The site on this Vibrio acetyltransferase poses a mixed chemical problem. Its strands and loops offer backbone groups and small polar side chains, its helices carry valines and a tyrosine, and charged residues are scattered among them. A binder has to cover the nonpolar surface while replacing the hydrogen bonds that polar groups lose when water is displaced.

The target, possibly one domain of the enzyme: MTNFKHDEDQGRYQVEVAPNQWAHLDYSAQGEVLAITHTFVPDELRGQGCGKVLMETVLKDMEASGKKVKPICSYAVVYLQRQTQWQHLLAN

The starting nanobody: QLQLVESGGGLVQPGGSLRLSCEASGFSISTADSGWYRQAPGKQRELVAFIIRLGIKFYADSVKGRFTISRDNAKNTVYLQMNSLRPEDTAIYYCATSRSPSEEEPDGTRYWGKGTPVTVSS

The two are predicted to dock like this:
């Protein structure tokens, strides 16, 4: 079970990717389409798969909320190109 | 040490043009994703245009065909050329950037400029 917080006013998800270690994802909303503009993982956690924990947690919540996704930042673009299980969320 | 300095905003008549500049220092924009956002009074900040490290560009629907984002790695500067300006484009425009270390890792900290105001009015 992965703890997360969603601040809709700021367009930010915060995800506990390791005990007491938080990553975040920023988006810009246009109706039901959430454009992912930034992802952040603390430097000390690089290379430990925390980016995947962040993305899987956020995409699962966006799907459950009926949202579509537009990957904008470099990481999100590459992630969604490679992770075909999420491509049904992509906005036109 | 990392800084973004926007310039080029101002007052312009409808139909006019402005070119915004965002000069980065303390890092190279060639390793970064960069974008322009805007915020009008009483509204949420919204994405206007974005250019990723590899050069792929994205635009909000409201500005497609009128605005062009670009960058000059040698000058370490990101530009927003705004043509056919409308009163609805009135806002404070912010530059934002973050380094993109690799396609397999999330970005580092996102940095914001202080903003440059644009007013489109007769």
């Amino acid at each position: 079970m992965t703890n997360f917080k969603h601040d809709e006013d700021q367009g930010r998800y915060q995800v506990e990717v390791a005990p007491n270690q938080w990553a975040h994802l920023d988006y810009s909303a246009q109706g039901e389409v959430l454009a992912i503009t930034h992802t952040f993982v603390p430097d000390e956690l690089r290379g430990q798969g925390c980016g995947k924990v962040l993305m899987e947690t956020v995409l699962k919540d966006m799907e459950a909320s009926g949202k579509k996704v537009k990957p904008i930042c470099s990481y999100a673009v590459v992630y969604l190109q490679r992770q075909t299980q999420w491509q049904h969320l992509l906005a036109n | 040490q990392l800084q973004l300095v926007e310039s080029g905003g101002g007052l312009v008549q409808p139909g006019g043009s402005l070119r915004l500049s965002c000069e980065a220092s303390g890092f190279s924009i060639s390793t970064a994703d960069s974008g322009w956002y805007r915020q009008a009074p009483g509204k949420q900040r919204e994405l206007v245009a974005f250019i990723i490290r590899l050069g792929i560009k994205f635009y909000a629907d409201s500005v497609k065909g009128r605005f062009t984002i670009s960058r000059d790695n040698a000058k370490n500067t990101v530009y927003l050329q705004m043509n056919s300006l409308r009163p609805e484009d009135t806002a404070i425009y912010y530059c934002a950037t973050s380094r993109s270390p690799s396609e397999e890792e999330p970005d580092g900290t996102r940095y914001w400029g202080k903003g440059t105001p644009v007013t489109v009015s007769s």

Residues are numbered sequentially along each chain, without an antibody scheme. Every structure and binding outcome here is a prediction, with no measurement behind it.

## Variant 1: D107->I/R110->T

In CDR3, D107 lies against target H38 and pairs backbones with target T39, while R110 hydrogen-bonds to target T37 and also touches H38. With both replaced, computed binding goes down sharply, and the starting design stays. The nanobody can no longer be placed reliably, and the two mutations' effects cannot be separated here.

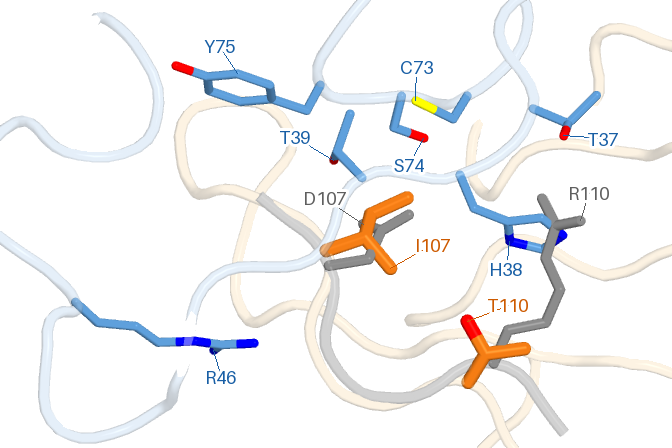
D107->I/R110->T near target T37, H38 and T39, with old side chains gray, new ones orange and target residues blue. These views use one predicted model apiece and draw its polar contacts as dashes; the discussion ignores those that don't recur across predictions.

## Variant 2: D107->S

The same aspartate, beside target H38 and T39, now changes alone. The result is a predicted gain, and S107 is carried forward. Serine gives up the H38 contact but keeps the backbone hydrogen bond to T39, which suggests that the main chain does the work and the carboxylate is a liability.

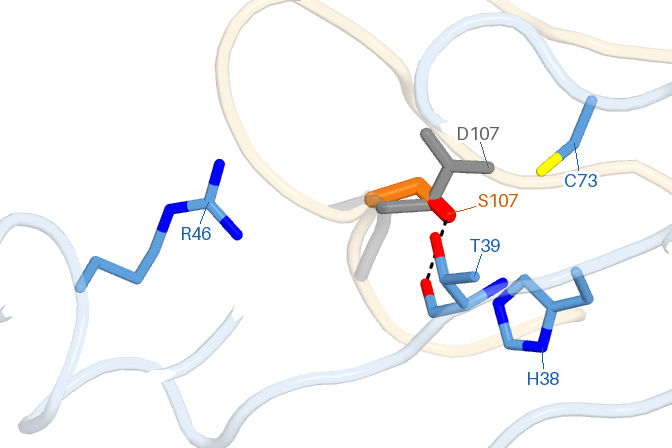
D107->S beside target H38, T39, R46 and C73.

## Variant 3: G108->I

G108 in CDR3 hydrogen-bonds through its backbone to target H38. Isoleucine is predicted to be neutral and is not kept. It rests against target D43, but the H38 bond goes, as do those from binder P106 and R110 to target R46 and T37. Added packing plausibly offsets the lost hydrogen bonds.

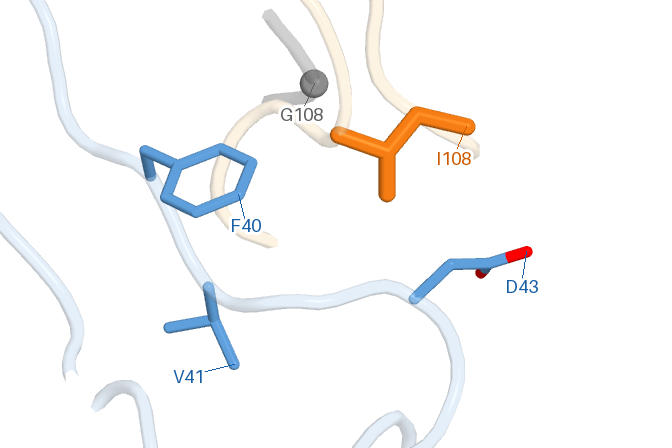
G108->I with target F40, V41 and D43.

## Variant 4: D33->S/E105->L

D33 in CDR1 sits against target C73 and S74, hydrogen-bonding to both the backbone and side chain of S74. E105 in CDR3 only grazes target R46, G47 and Y75. The pair brings a large predicted loss and is dropped. No dependable complex emerges; I suspect the better-connected D33, though neither mutation is isolated.

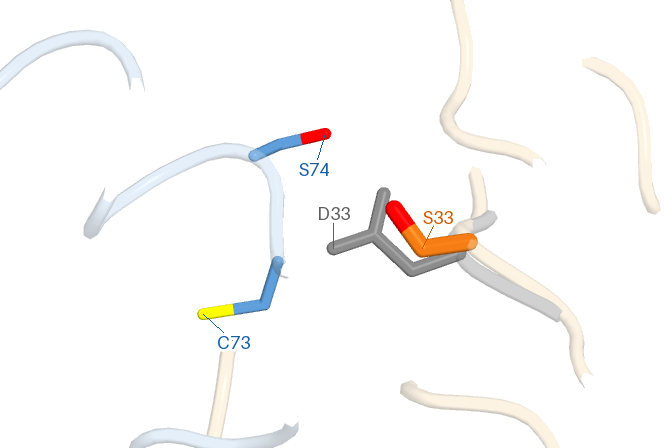
D33->S by target C73 and S74, with the variant laid onto the earlier design's pose.

## Variant 5: E103->R

This mutation reverses the charge of a CDR3 glutamate that leans on target V78. The variant is less likely to bind, by the model, so E103 remains. Arginine still reaches V78, while binder F50 loses contact with target T37. Repulsion from target R82, one helical turn from V78, may contribute.

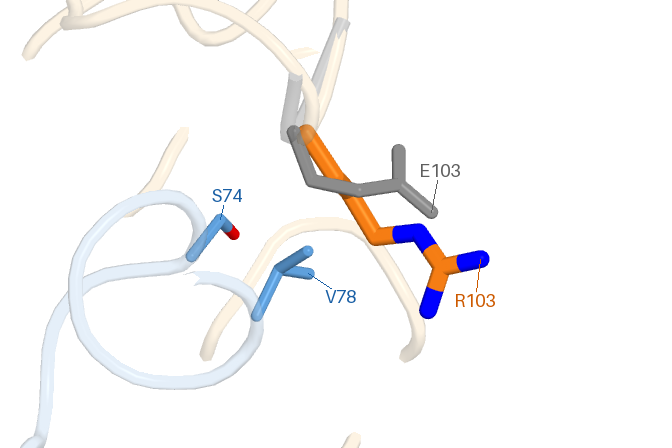
E103->R near target S74 and V78.

## Variant 6: I52->N/E105->D

I52 in CDR2 touches target C73, and E105 skims target R46, G47 and Y75. Computed binding goes up, and both mutations enter the best design so far. N52 hydrogen-bonds to the backbone of target I72 and contacts target S74, while D105 stays peripheral. Binder F50, L54 and F58 gain packing, although binder Y37 loses its hydrogen bond to target T37. Satisfying a backbone group is the likelier explanation, but the credit belongs to the pair.

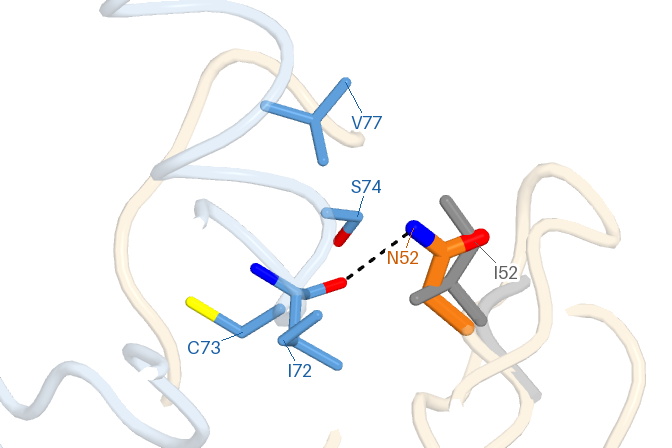
I52->N among target I72, C73, S74 and V77.

## Variant 7: P106->L

P106 in CDR3 nestles against target V41 and Y75, its backbone hydrogen-bonded to target R46. Leucine is predicted to be deleterious, and proline stays. The new side chain keeps both packing partners and adds target G51, but the R46 bond disappears. Proline's ring probably holds the loop in a useful shape.

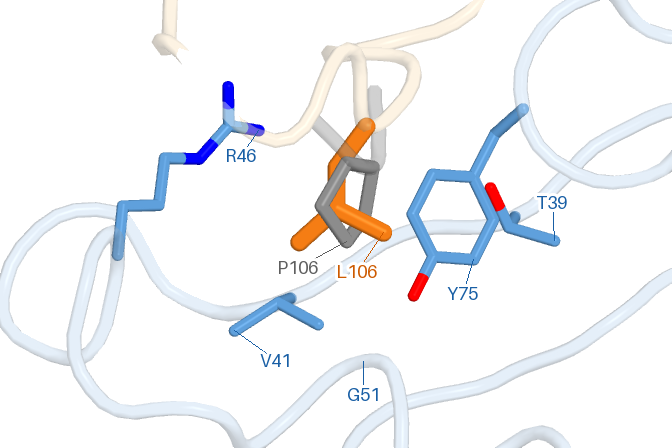
P106->L with target V41, R46, G51 and Y75.

## Variant 8: R110->T

In the best design so far, R110 forms a salt bridge with target D26 and lies against target H38. Computed binding hardly moves with threonine, and arginine is retained. T110 hydrogen-bonds to H38, and binder Y59 and D61 gain bonds to target Q30, perhaps compensating for the bridge. This points toward D107->I as the trouble in variant 1, although the background differs.

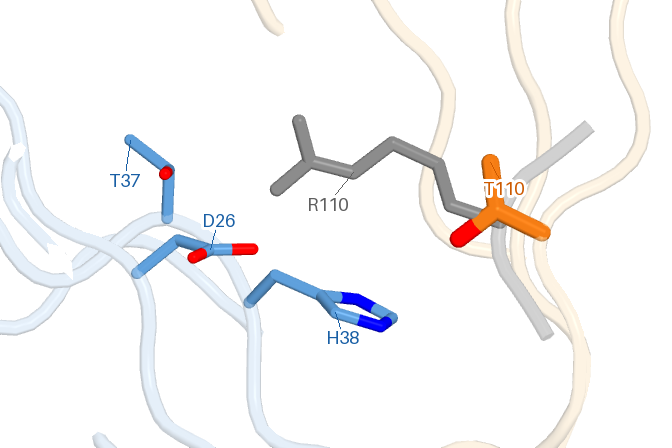
R110->T beside target D26, T37 and H38.

## Variant 9: L54->F

L54 in CDR2 touches only target S74. With phenylalanine the nanobody is more likely to bind, by the model, and F54 is adopted. The ring keeps S74 and extends over target V77 and V78, so it likely buries nonpolar helix surface that leucine leaves exposed. Contacts shift elsewhere too: binder Y59 gains a backbone bond to target Q30, and binder S98 loses its bond to target H38.

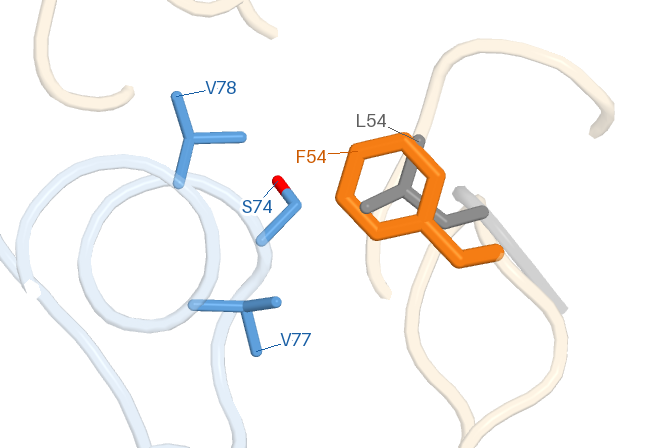
L54->F with target S74, V77 and V78.

## Variant 10: N52->M

N52 hydrogen-bonds to the target's I72 backbone and fits against its C73 and S74. Methionine causes a large predicted loss and is discarded. There is no trustworthy pose to inspect, but a longer side chain without a hydrogen-bond donor may both crowd this loop and leave its backbone unsatisfied.

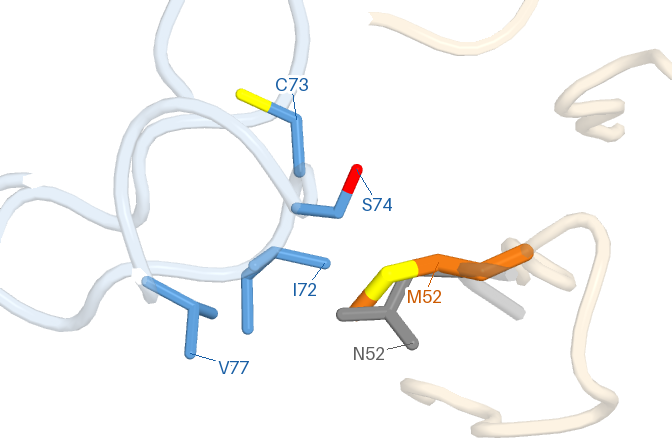
N52->M near target I72, C73, S74 and V77.

## Variant 11: T109->R

T109 in CDR3 just brushes target F40. Arginine leaves computed binding about level and is not taken up. It makes the same glancing contact, so this side chain probably faces mostly solvent.

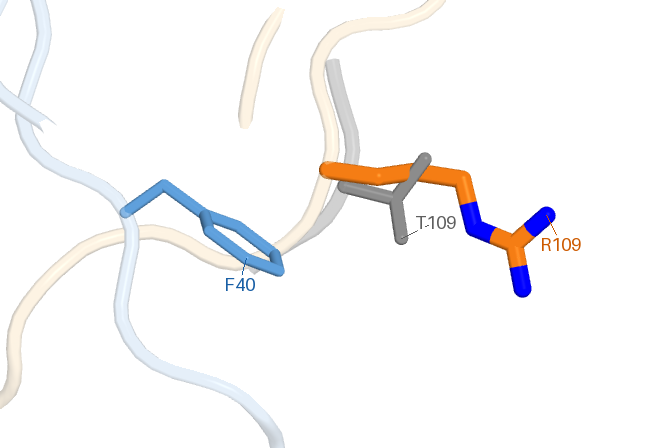
T109->R next to target F40.

## Variant 12: N52->W

Tryptophan now replaces the asparagine held against target I72, C73 and S74. Computed binding goes down steeply, and N52 stays. The model finds no convincing arrangement, presumably because the indole is too bulky and cannot reproduce the amide's hydrogen-bond geometry.

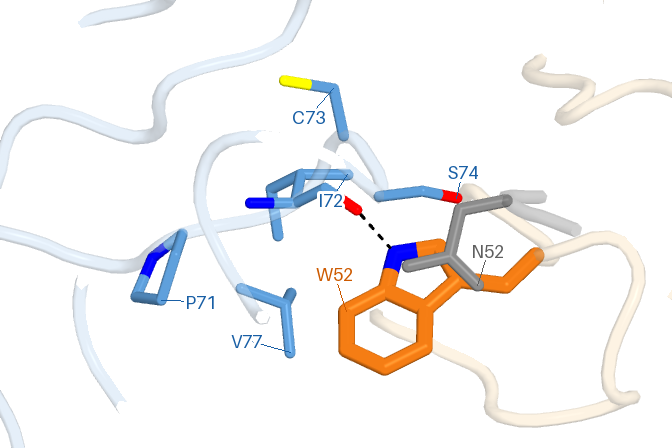
N52->W with target P71, I72, C73, S74 and V77.

## Variant 13: E104->D/D105->S

In CDR3, E104 forms a salt bridge with target R82, and D105 rests on target R46. Together the mutations are predicted to be neutral, and neither is kept. D104 preserves the bridge while S105 only skirts target R46 and Y75; binder E103 loses its own bridge to R82. Either acid apparently serves at position 104.

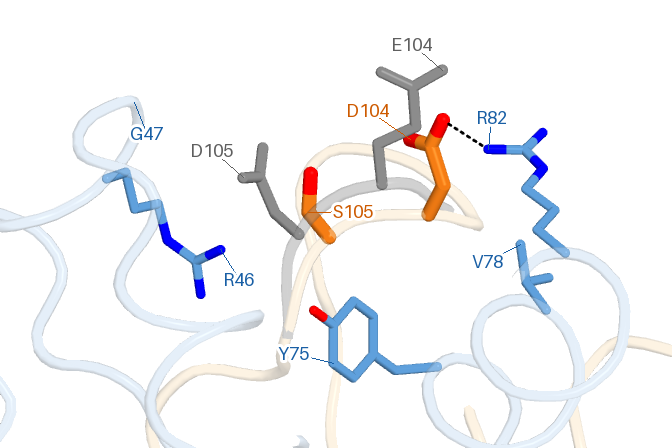
E104->D/D105->S near target R46, Y75 and R82.

## Variant 14: S107->N

S107 pairs backbones with target T39. Asparagine yields neither a predicted gain nor a loss, so serine remains. N107 lacks that bond and only lightly touches its surroundings, including target H38, T39 and R46. The contacts do not explain why this costs so little.

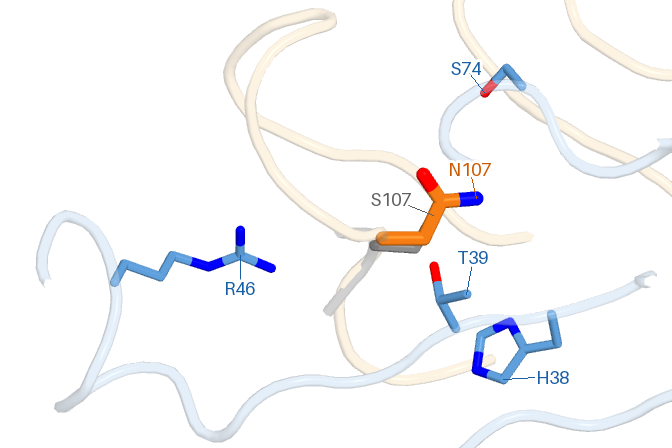
S107->N among target H38, T39, R46 and S74.

## Variant 15: N52->L/S107->Q

Both old residues hydrogen-bond to target backbone, N52 at I72 and S107 at T39. This variant is far less likely to bind, by the model, and is set aside. Its placement is too uncertain to read. Leucine would fit the pattern of methionine and tryptophan at position 52, but glutamine may share the blame.

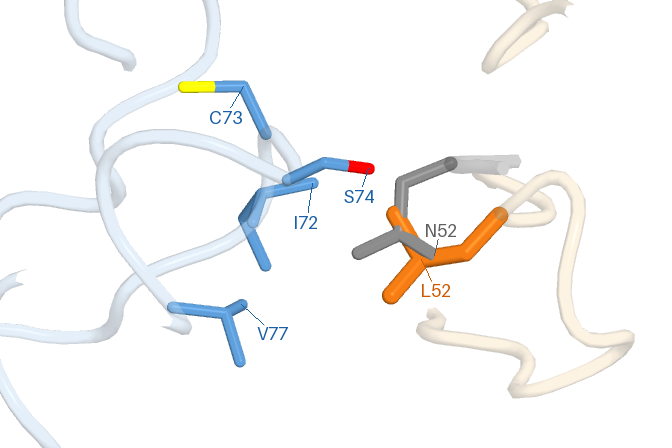
N52->L beside target I72, C73, S74 and V77.

## Variant 16: R53->K/P101->Y

R53 in CDR2 contacts target S74, and P101 in CDR3 contacts target R46. Computed binding is essentially unchanged, and the best design so far stands. Both replacements keep those contacts, and Y101 adds a hydrogen bond to target D43, which may be worth little where water competes for it.

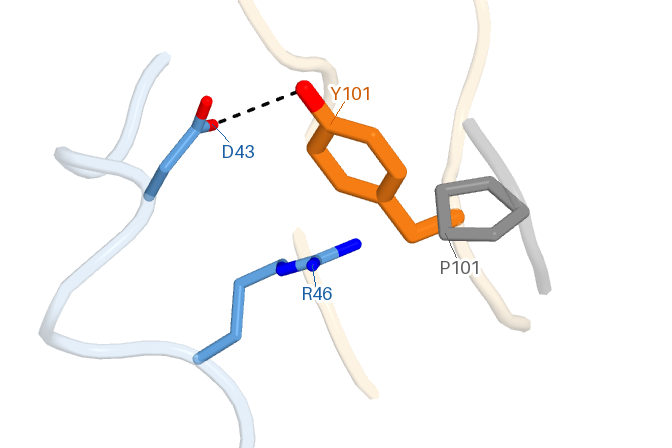
P101->Y with target D43 and R46.

## Variant 17: D33->S/P101->W

D33 grips the backbone and side chain of target S74 and touches target C73, while P101 lies on target R46. The combination is predicted to be strongly deleterious and is not kept. W101 covers target D43 and R46, but S33 retains only the side-chain bond to S74, and binder F50 loses target T37 and C73. Since position 101 accommodated tyrosine and both variants with S33 fare badly, losing the aspartate is the likelier cause, though it is never tested alone.

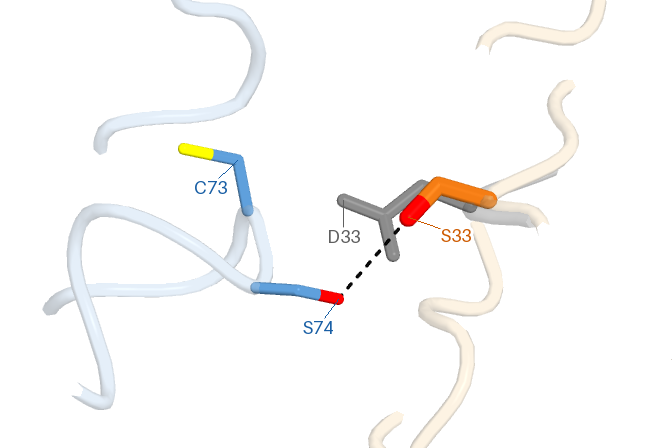
D33->S next to target C73 and S74.

## What the predictions favor

The best design overall is variant 9, carrying I52->N/L54->F/E105->D/D107->S, with a confidently modelled interface and a large predicted gain over the start.

Its sequence: QLQLVESGGGLVQPGGSLRLSCEASGFSISTADSGWYRQAPGKQRELVAFINRFGIKFYADSVKGRFTISRDNAKNTVYLQMNSLRPEDTAIYYCATSRSPSEEDPSGTRYWGKGTPVTVSS

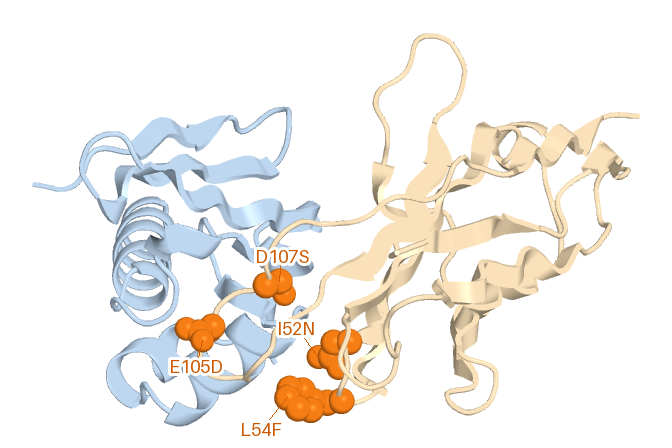
The final complex, with the target pale blue, the binder pale orange and side chains that differ from the start as orange spheres.

The predictions favor compact polar side chains facing the target's I72 to S74 segment: aspartate at binder position 33 and asparagine at 52, each hydrogen-bonding to backbone. Around them they favor aromatic cover, with F54 over target V77 and V78, and the unvaried F50 and F58 on target I72 and the nearby strands. In CDR3 they favor proline at 106 against target V41 and Y75, a small, uncharged polar residue at 107, and acids at 103 and 104 near target R82. Binder positions 53, 101, 105 and 108 to 110 accept some substitutions with little predicted effect.

The clearest thing to avoid is a long or bulky hydrophobic residue at binder position 52, even though the starting isoleucine is accommodated. Arginine at 103 and leucine at 106 also lower computed binding, and serine at 33 and isoleucine at 107 are suspect on the evidence of paired mutations.